Scientist: The target is a DUF2188 domain-containing protein from Alphaproteobacteria: MTTAIFIVIFARKKWWIDLNGKTKGPFVTMDGAQQEAVALASGFAKDGRRAEVQVAEPGEKRRIVYQSSDIGMLGRAAALTNH

The starting antibody Fv, numbered sequentially along each chain, is: VH: QVQLQQSGPRLVRPSQTLSLTCAISGDSITNIADGWNWIRQSPSRGLEWLGYTYYDDKWNNDYAVSVKSRITVNPDTSRNQFTLQLNSVTPEDTALYYCARGGVTGSFDYWGQGTLVTVSS VL: QSALTQPASVSGSPGQSITISCTGTSSALGFYSSVSWYQQHPDKAPKVLLYYVDFRPSGVSSRFSGSKSGNTASLTISGLQAEDQADYHCSSLLTGSIRVFGGGTKLTVL

Colleague: All structures and binding effects here are computed predictions, not experimental measurements.

Scientist: Light Phe55, in CDR-L2, rests against target Ile5, Ile7 and Arg62. True or false: light Phe55→Trp strengthens binding.

Colleague: False; predicted binding gets much weaker. Tryptophan keeps target Ile5 and reaches Asn20 but leaves Ile7 and Arg62. Light Tyr51 also loses its hydrogen bond to target Asp18, so the larger ring probably disturbs its neighbours. The starting design remains our template.

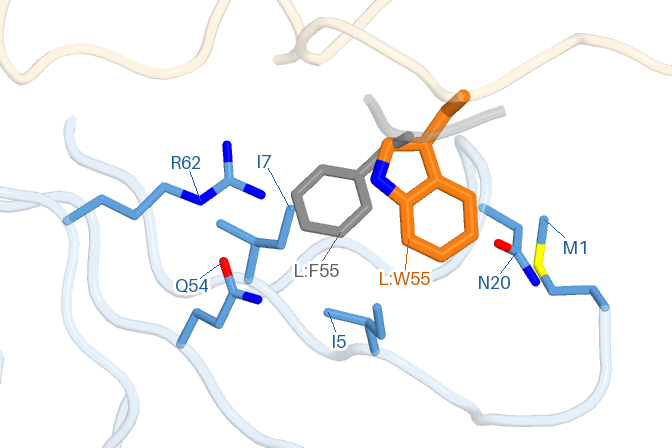
Light Phe55→Trp, with the old side chain gray, the new one orange, and target residues including Ile5, Ile7, Asn20 and Arg62 blue. Only one of the repeated predictions is pictured each time, with dashes for its possible hydrogen bonds; the description keeps to bonds found in a majority of the models.

Scientist: In the same loop, light Tyr52 contacts target Ile7, Ile9 and Ala56 and has a backbone hydrogen bond to Arg62, with which light Asp54 forms a salt bridge. Does light Tyr52→Arg + Asp54→Ile gain affinity?

Colleague: No, modelled affinity falls sharply. The new arginine retains only target Ile9, and the isoleucine merely grazes Arg62. Removing a negative charge and adding a positive one near that target arginine is plausibly unfavorable, though the blame cannot be divided between the edits.

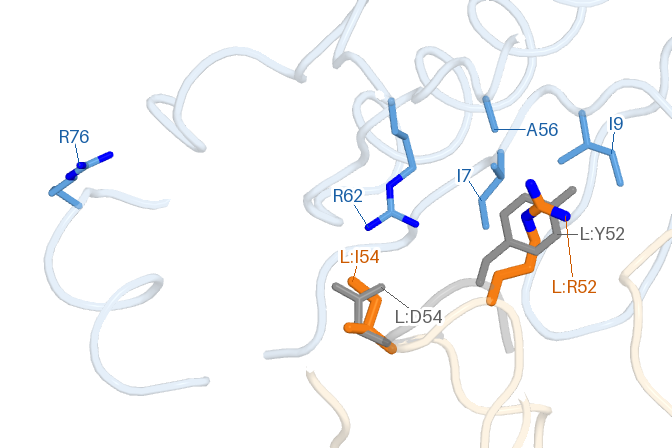
Light Tyr52→Arg + Asp54→Ile with target Ile7, Ile9, Ala56 and Arg62.

Scientist: Heavy Gly102, in CDR-H3, just brushes target Arg12. Is heavy Gly102→Trp affinity-enhancing, affinity-reducing or affinity-neutral?

Colleague: Strongly affinity-reducing, by prediction. The resulting structure is too uncertain to read contacts from. There may be no room for a large ring, or the loop may need glycine's flexibility.

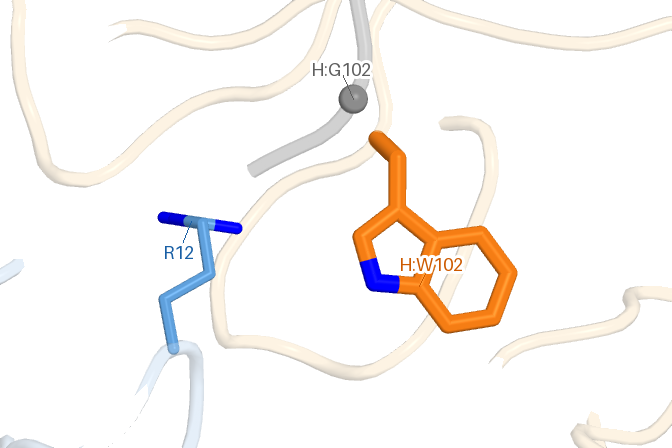
Heavy Gly102→Trp with target Arg12.

Scientist: Light Phe31, in CDR-L1, hardly reaches target Gly59, while light Phe55 still lies against target Ile5, Ile7 and Arg62. Does light Phe31→Tyr + Phe55→Arg compromise recognition?

Colleague: No, predicted recognition improves, and this design becomes the template. The tyrosine settles against target Gly59. The arginine gives up target Arg62 but keeps Ile5 and Ile7, hydrogen-bonds to the Ile5 backbone and forms a salt bridge with Asp18. Its long stem and charged tip seem suited to a hydrophobic patch beside an acid, although either edit could supply the gain.

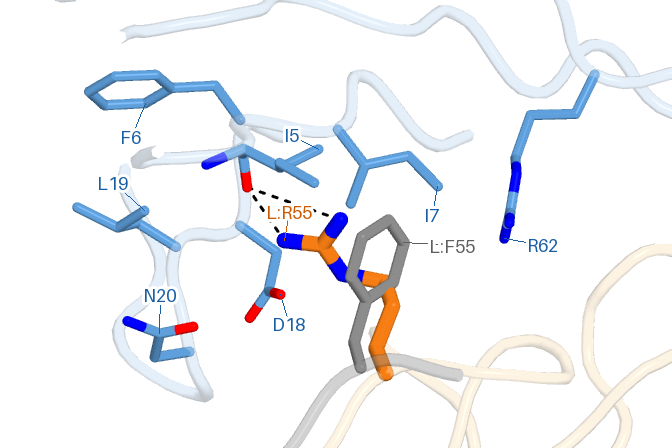
Light Phe55→Arg with target Ile5, Ile7, Asp18 and Arg62.

Scientist: Heavy Asp34, in CDR-H1, has a backbone hydrogen bond to target Arg12, and light Gly96, in CDR-L3, makes no lasting contact. Does heavy Asp34→Tyr + light Gly96→Ser undermine what the template does well?

Colleague: No, it keeps pace in the predictions, and neither edit is carried forward. The hydrogen bond survives, presumably because it needs no particular side chain. The serine does not engage the target, and a new contact between light Tyr31 and target Pro58 brings no evident benefit.

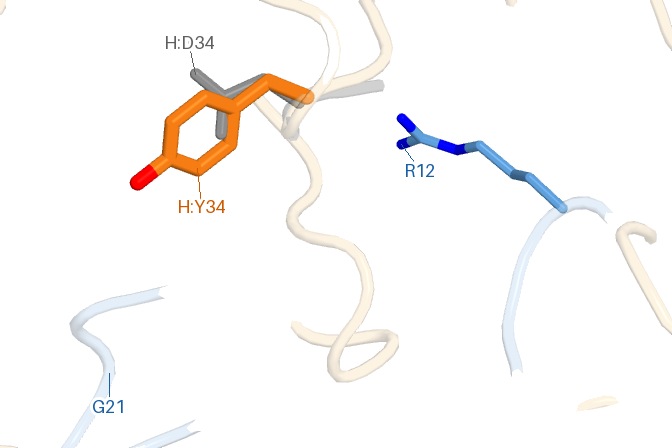
Heavy Asp34→Tyr with target Arg12 and Gly21.

Scientist: Light Ser58, in CDR-L2, skims target Asn20. True or false: light Ser58→Val strengthens binding.

Colleague: False; computed binding is essentially unchanged. Valine's contact with target Asn20 is just as marginal, so its hydrophobic surface probably has little to bury against.

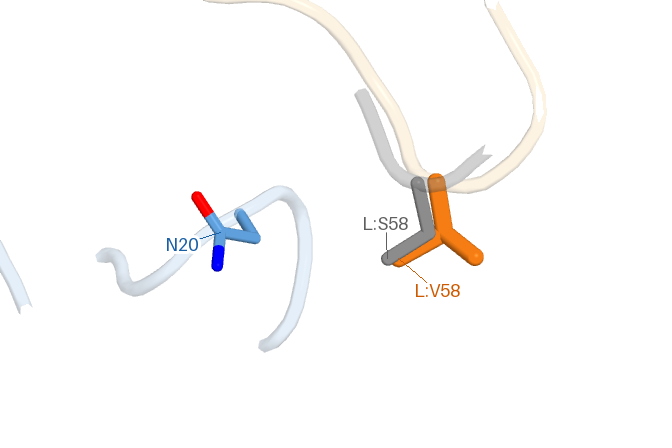
Light Ser58→Val with target Asn20.

Scientist: Is light Ser58→His, putting a ring in place of that same serine, a gain-of-affinity edit?

Colleague: No, expected affinity is about the same, and serine stays. Histidine also only brushes target Asn20, suggesting a tolerant position on the rim of the interface.

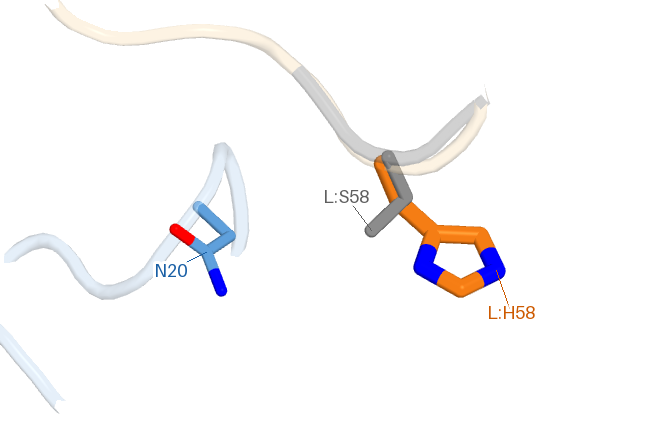
Light Ser58→His with target Asn20.

Scientist: Heavy Asp56, in CDR-H2, forms a salt bridge with target Lys14. How would you categorise heavy Asp56→Glu: enhancing, reducing or neutral?

Colleague: Affinity-enhancing in the predictions, so it joins the template. Glutamate keeps the bridge, and elsewhere light Tyr31 picks up target Pro58. The extra methylene may let the charges meet more comfortably, but the contacts alone do not explain the gain.

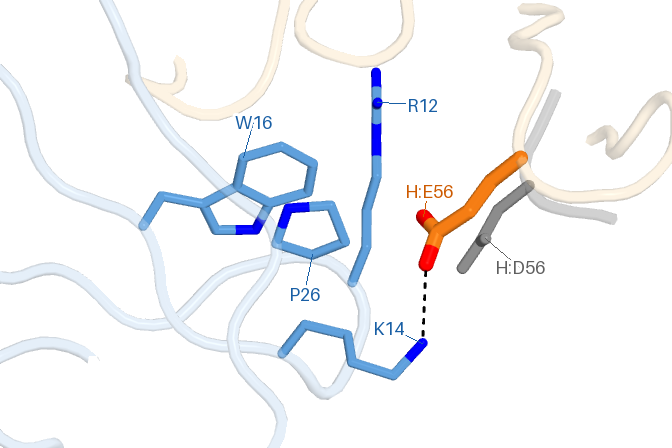
Heavy Asp56→Glu with target Arg12, Lys14, Trp16 and Pro26.

Scientist: Light Tyr52 lies against target Ile7, Ile9 and Ala56, with its backbone bonded to Arg62. Does light Tyr52→Val compromise recognition?

Colleague: No, modelled recognition is essentially unaffected, and the template keeps tyrosine. Valine loses the ring's packing but preserves the backbone bond, while heavy Glu56 gains a salt bridge to target Arg12. Either the ring matters less than it appears to, or that bridge compensates.

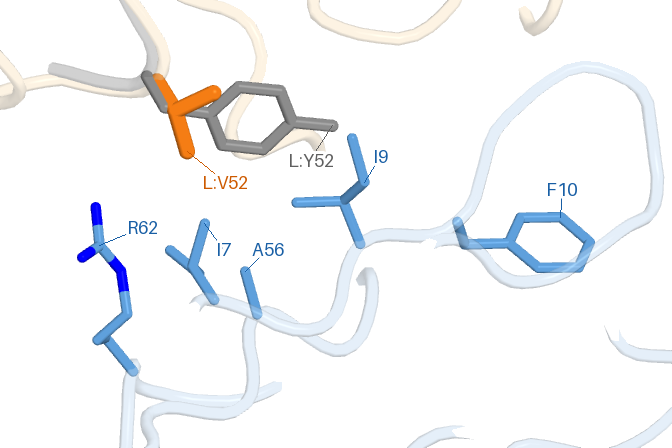
Light Tyr52→Val with target Ile7, Ile9, Ala56 and Arg62.

Scientist: Light Tyr51, a framework residue, leans on target Asp18 and hydrogen-bonds to it and to the Gly21 backbone. Does light Tyr51→Ala undermine the template?

Colleague: Yes, predicted binding weakens. Alanine has no persistent contact, and light Tyr52 slips off target Ala56. A methyl group probably cannot replace a ring that delivers a hydroxyl to polar partners.

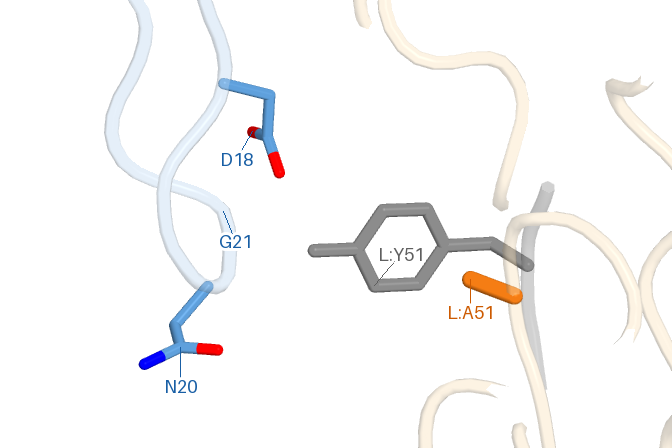
Light Tyr51→Ala with target Asp18, Asn20 and Gly21.

Scientist: Light Ser33, in CDR-L1, makes only glancing contact with target Ala56. True or false: light Ser33→Asp strengthens binding.

Colleague: True, computed binding improves, and the template takes this edit. Aspartate forms a salt bridge with target Arg62, already paired with light Asp54, and heavy Ala33 gains contact with target Thr23. The likely reason is that arginine's broad, positive tip can accommodate another acid.

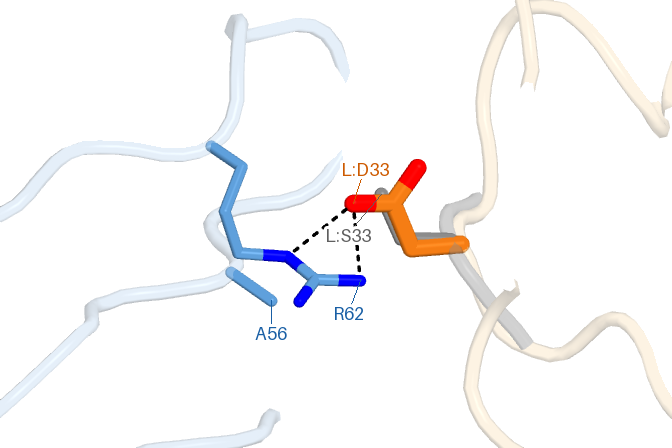
Light Ser33→Asp with target Ala56 and Arg62.

Scientist: Light Asp54 pairs with target Arg62, while light Arg55 engages target Asp18, Ile7 and the Ile5 backbone. Does light Asp54→Trp + Arg55→Trp gain affinity?

Colleague: No, it greatly reduces predicted affinity. Light Trp54 lies against target Ile5, Gln54 and Arg62, and light Trp55 against target Ile5 and Asn20, but the old salt bridges and hydrogen bond are gone. Heavy Thr105 and light Tyr51 also lose their packing against target Asp18. Despite some new contacts elsewhere, bulk seems a poor substitute for matched charges.

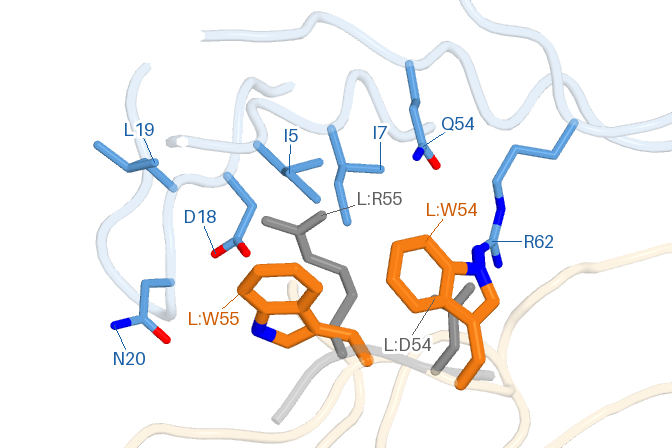
Light Asp54→Trp + Arg55→Trp with target Ile5, Ile7, Asp18, Asn20, Gln54 and Arg62.

Scientist: Heavy Val104, in CDR-H3, nestles against target Ala11, Arg12 and Trp16. Categorise heavy Val104→Glu: enhancing, reducing or neutral?

Colleague: Affinity-reducing, as modelled. Glutamate keeps only target Trp16. Its charged end probably suits this largely nonpolar spot poorly, even with target Arg12 nearby.

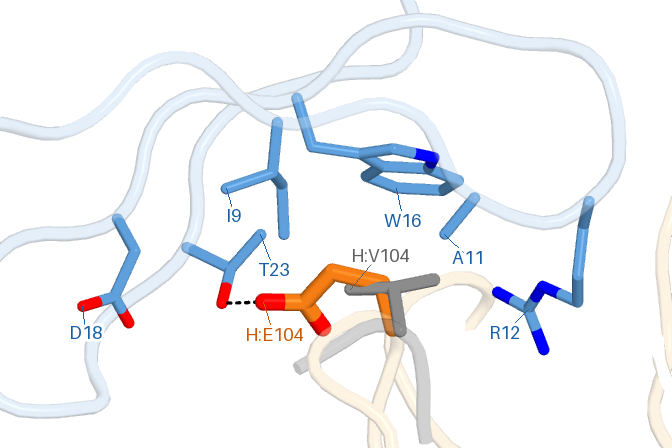
Heavy Val104→Glu with target Ala11, Arg12, Trp16 and Asp18.

Scientist: Starting again from that valine and its contacts, does heavy Val104→Leu compromise recognition?

Colleague: Yes, predicted recognition suffers. Leucine keeps valine's partners and adds target Thr23, but heavy Ile32 loses target Pro26 and heavy Thr105 loses target Asp18. The longer side chain may shift its surroundings, so shape seems to matter as well as hydrophobicity.

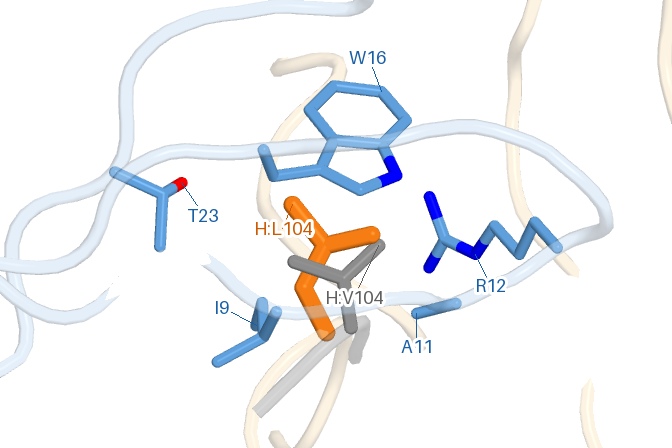
Heavy Val104→Leu with target Ala11, Arg12, Trp16 and Thr23.

Scientist: Light Val53, in CDR-L2, scarcely meets target Arg62. Does light Val53→Gly undermine what the template does well?

Colleague: Yes, binding is expected to weaken. Glycine makes no stable contact, yet light Asp33 and Tyr52 gain interactions with target Arg62, so the contacts do not account for the loss. Valine may help hold the loop in shape.

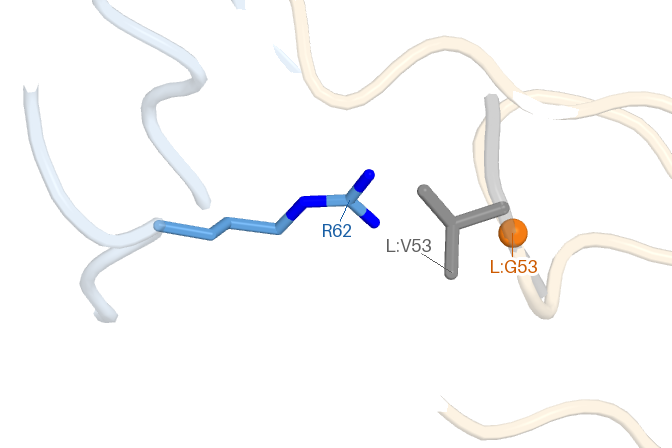
Light Val53→Gly with target Arg62.

Scientist: Which design is best overall?

Colleague: The one carrying heavy Asp56→Glu + light Phe31→Tyr + light Ser33→Asp + light Phe55→Arg. Its predicted binding is far better than the starting design's, and its interface is modelled with confidence: VH: QVQLQQSGPRLVRPSQTLSLTCAISGDSITNIADGWNWIRQSPSRGLEWLGYTYYEDKWNNDYAVSVKSRITVNPDTSRNQFTLQLNSVTPEDTALYYCARGGVTGSFDYWGQGTLVTVSS VL: QSALTQPASVSGSPGQSITISCTGTSSALGYYDSVSWYQQHPDKAPKVLLYYVDRRPSGVSSRFSGSKSGNTASLTISGLQAEDQADYHCSSLLTGSIRVFGGGTKLTVL

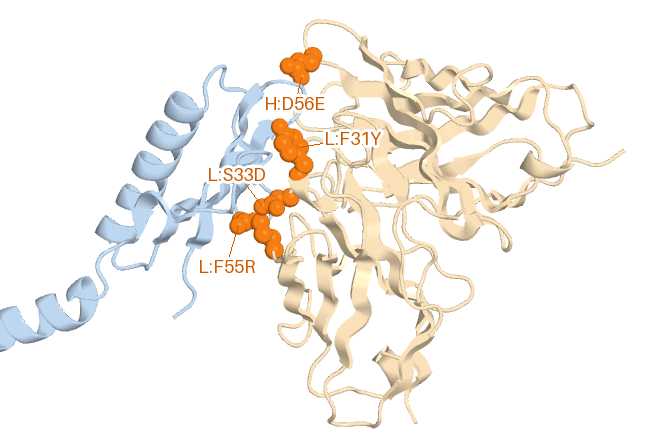
The whole final complex, with the target pale blue, the binder pale orange and side chains that differ from the start as orange spheres.

Scientist: So what does this target want from a binder?

Colleague: The predictions favor matched charges around closely fitted packing. On the light chain, that means aspartates at 33 and 54 for target Arg62, and tyrosine at 51 for target Asp18 and Gly21. They also favor, as a pair, light Arg55 spanning target Ile5, Ile7 and Asp18, and light Tyr31 against target Pro58 and Gly59.

On the heavy chain, they favor glutamate at 56 for target Lys14 and a compact valine at 104 against target Ala11, Arg12 and Trp16. Heavy Ile32 and Asp34 hold target Arg12 through backbone hydrogen bonds. There appears to be some freedom in the side chains at heavy 34 and light 58 and 96, and light 52 accepts valine.

The predictions argue against tryptophan at light 55 or heavy 102, glutamate or leucine at heavy 104, and trimming light Tyr51 or Val53. They also disfavor the combinations that replace light Asp54 with a hydrophobic residue, so that acid is best kept beside target Arg62.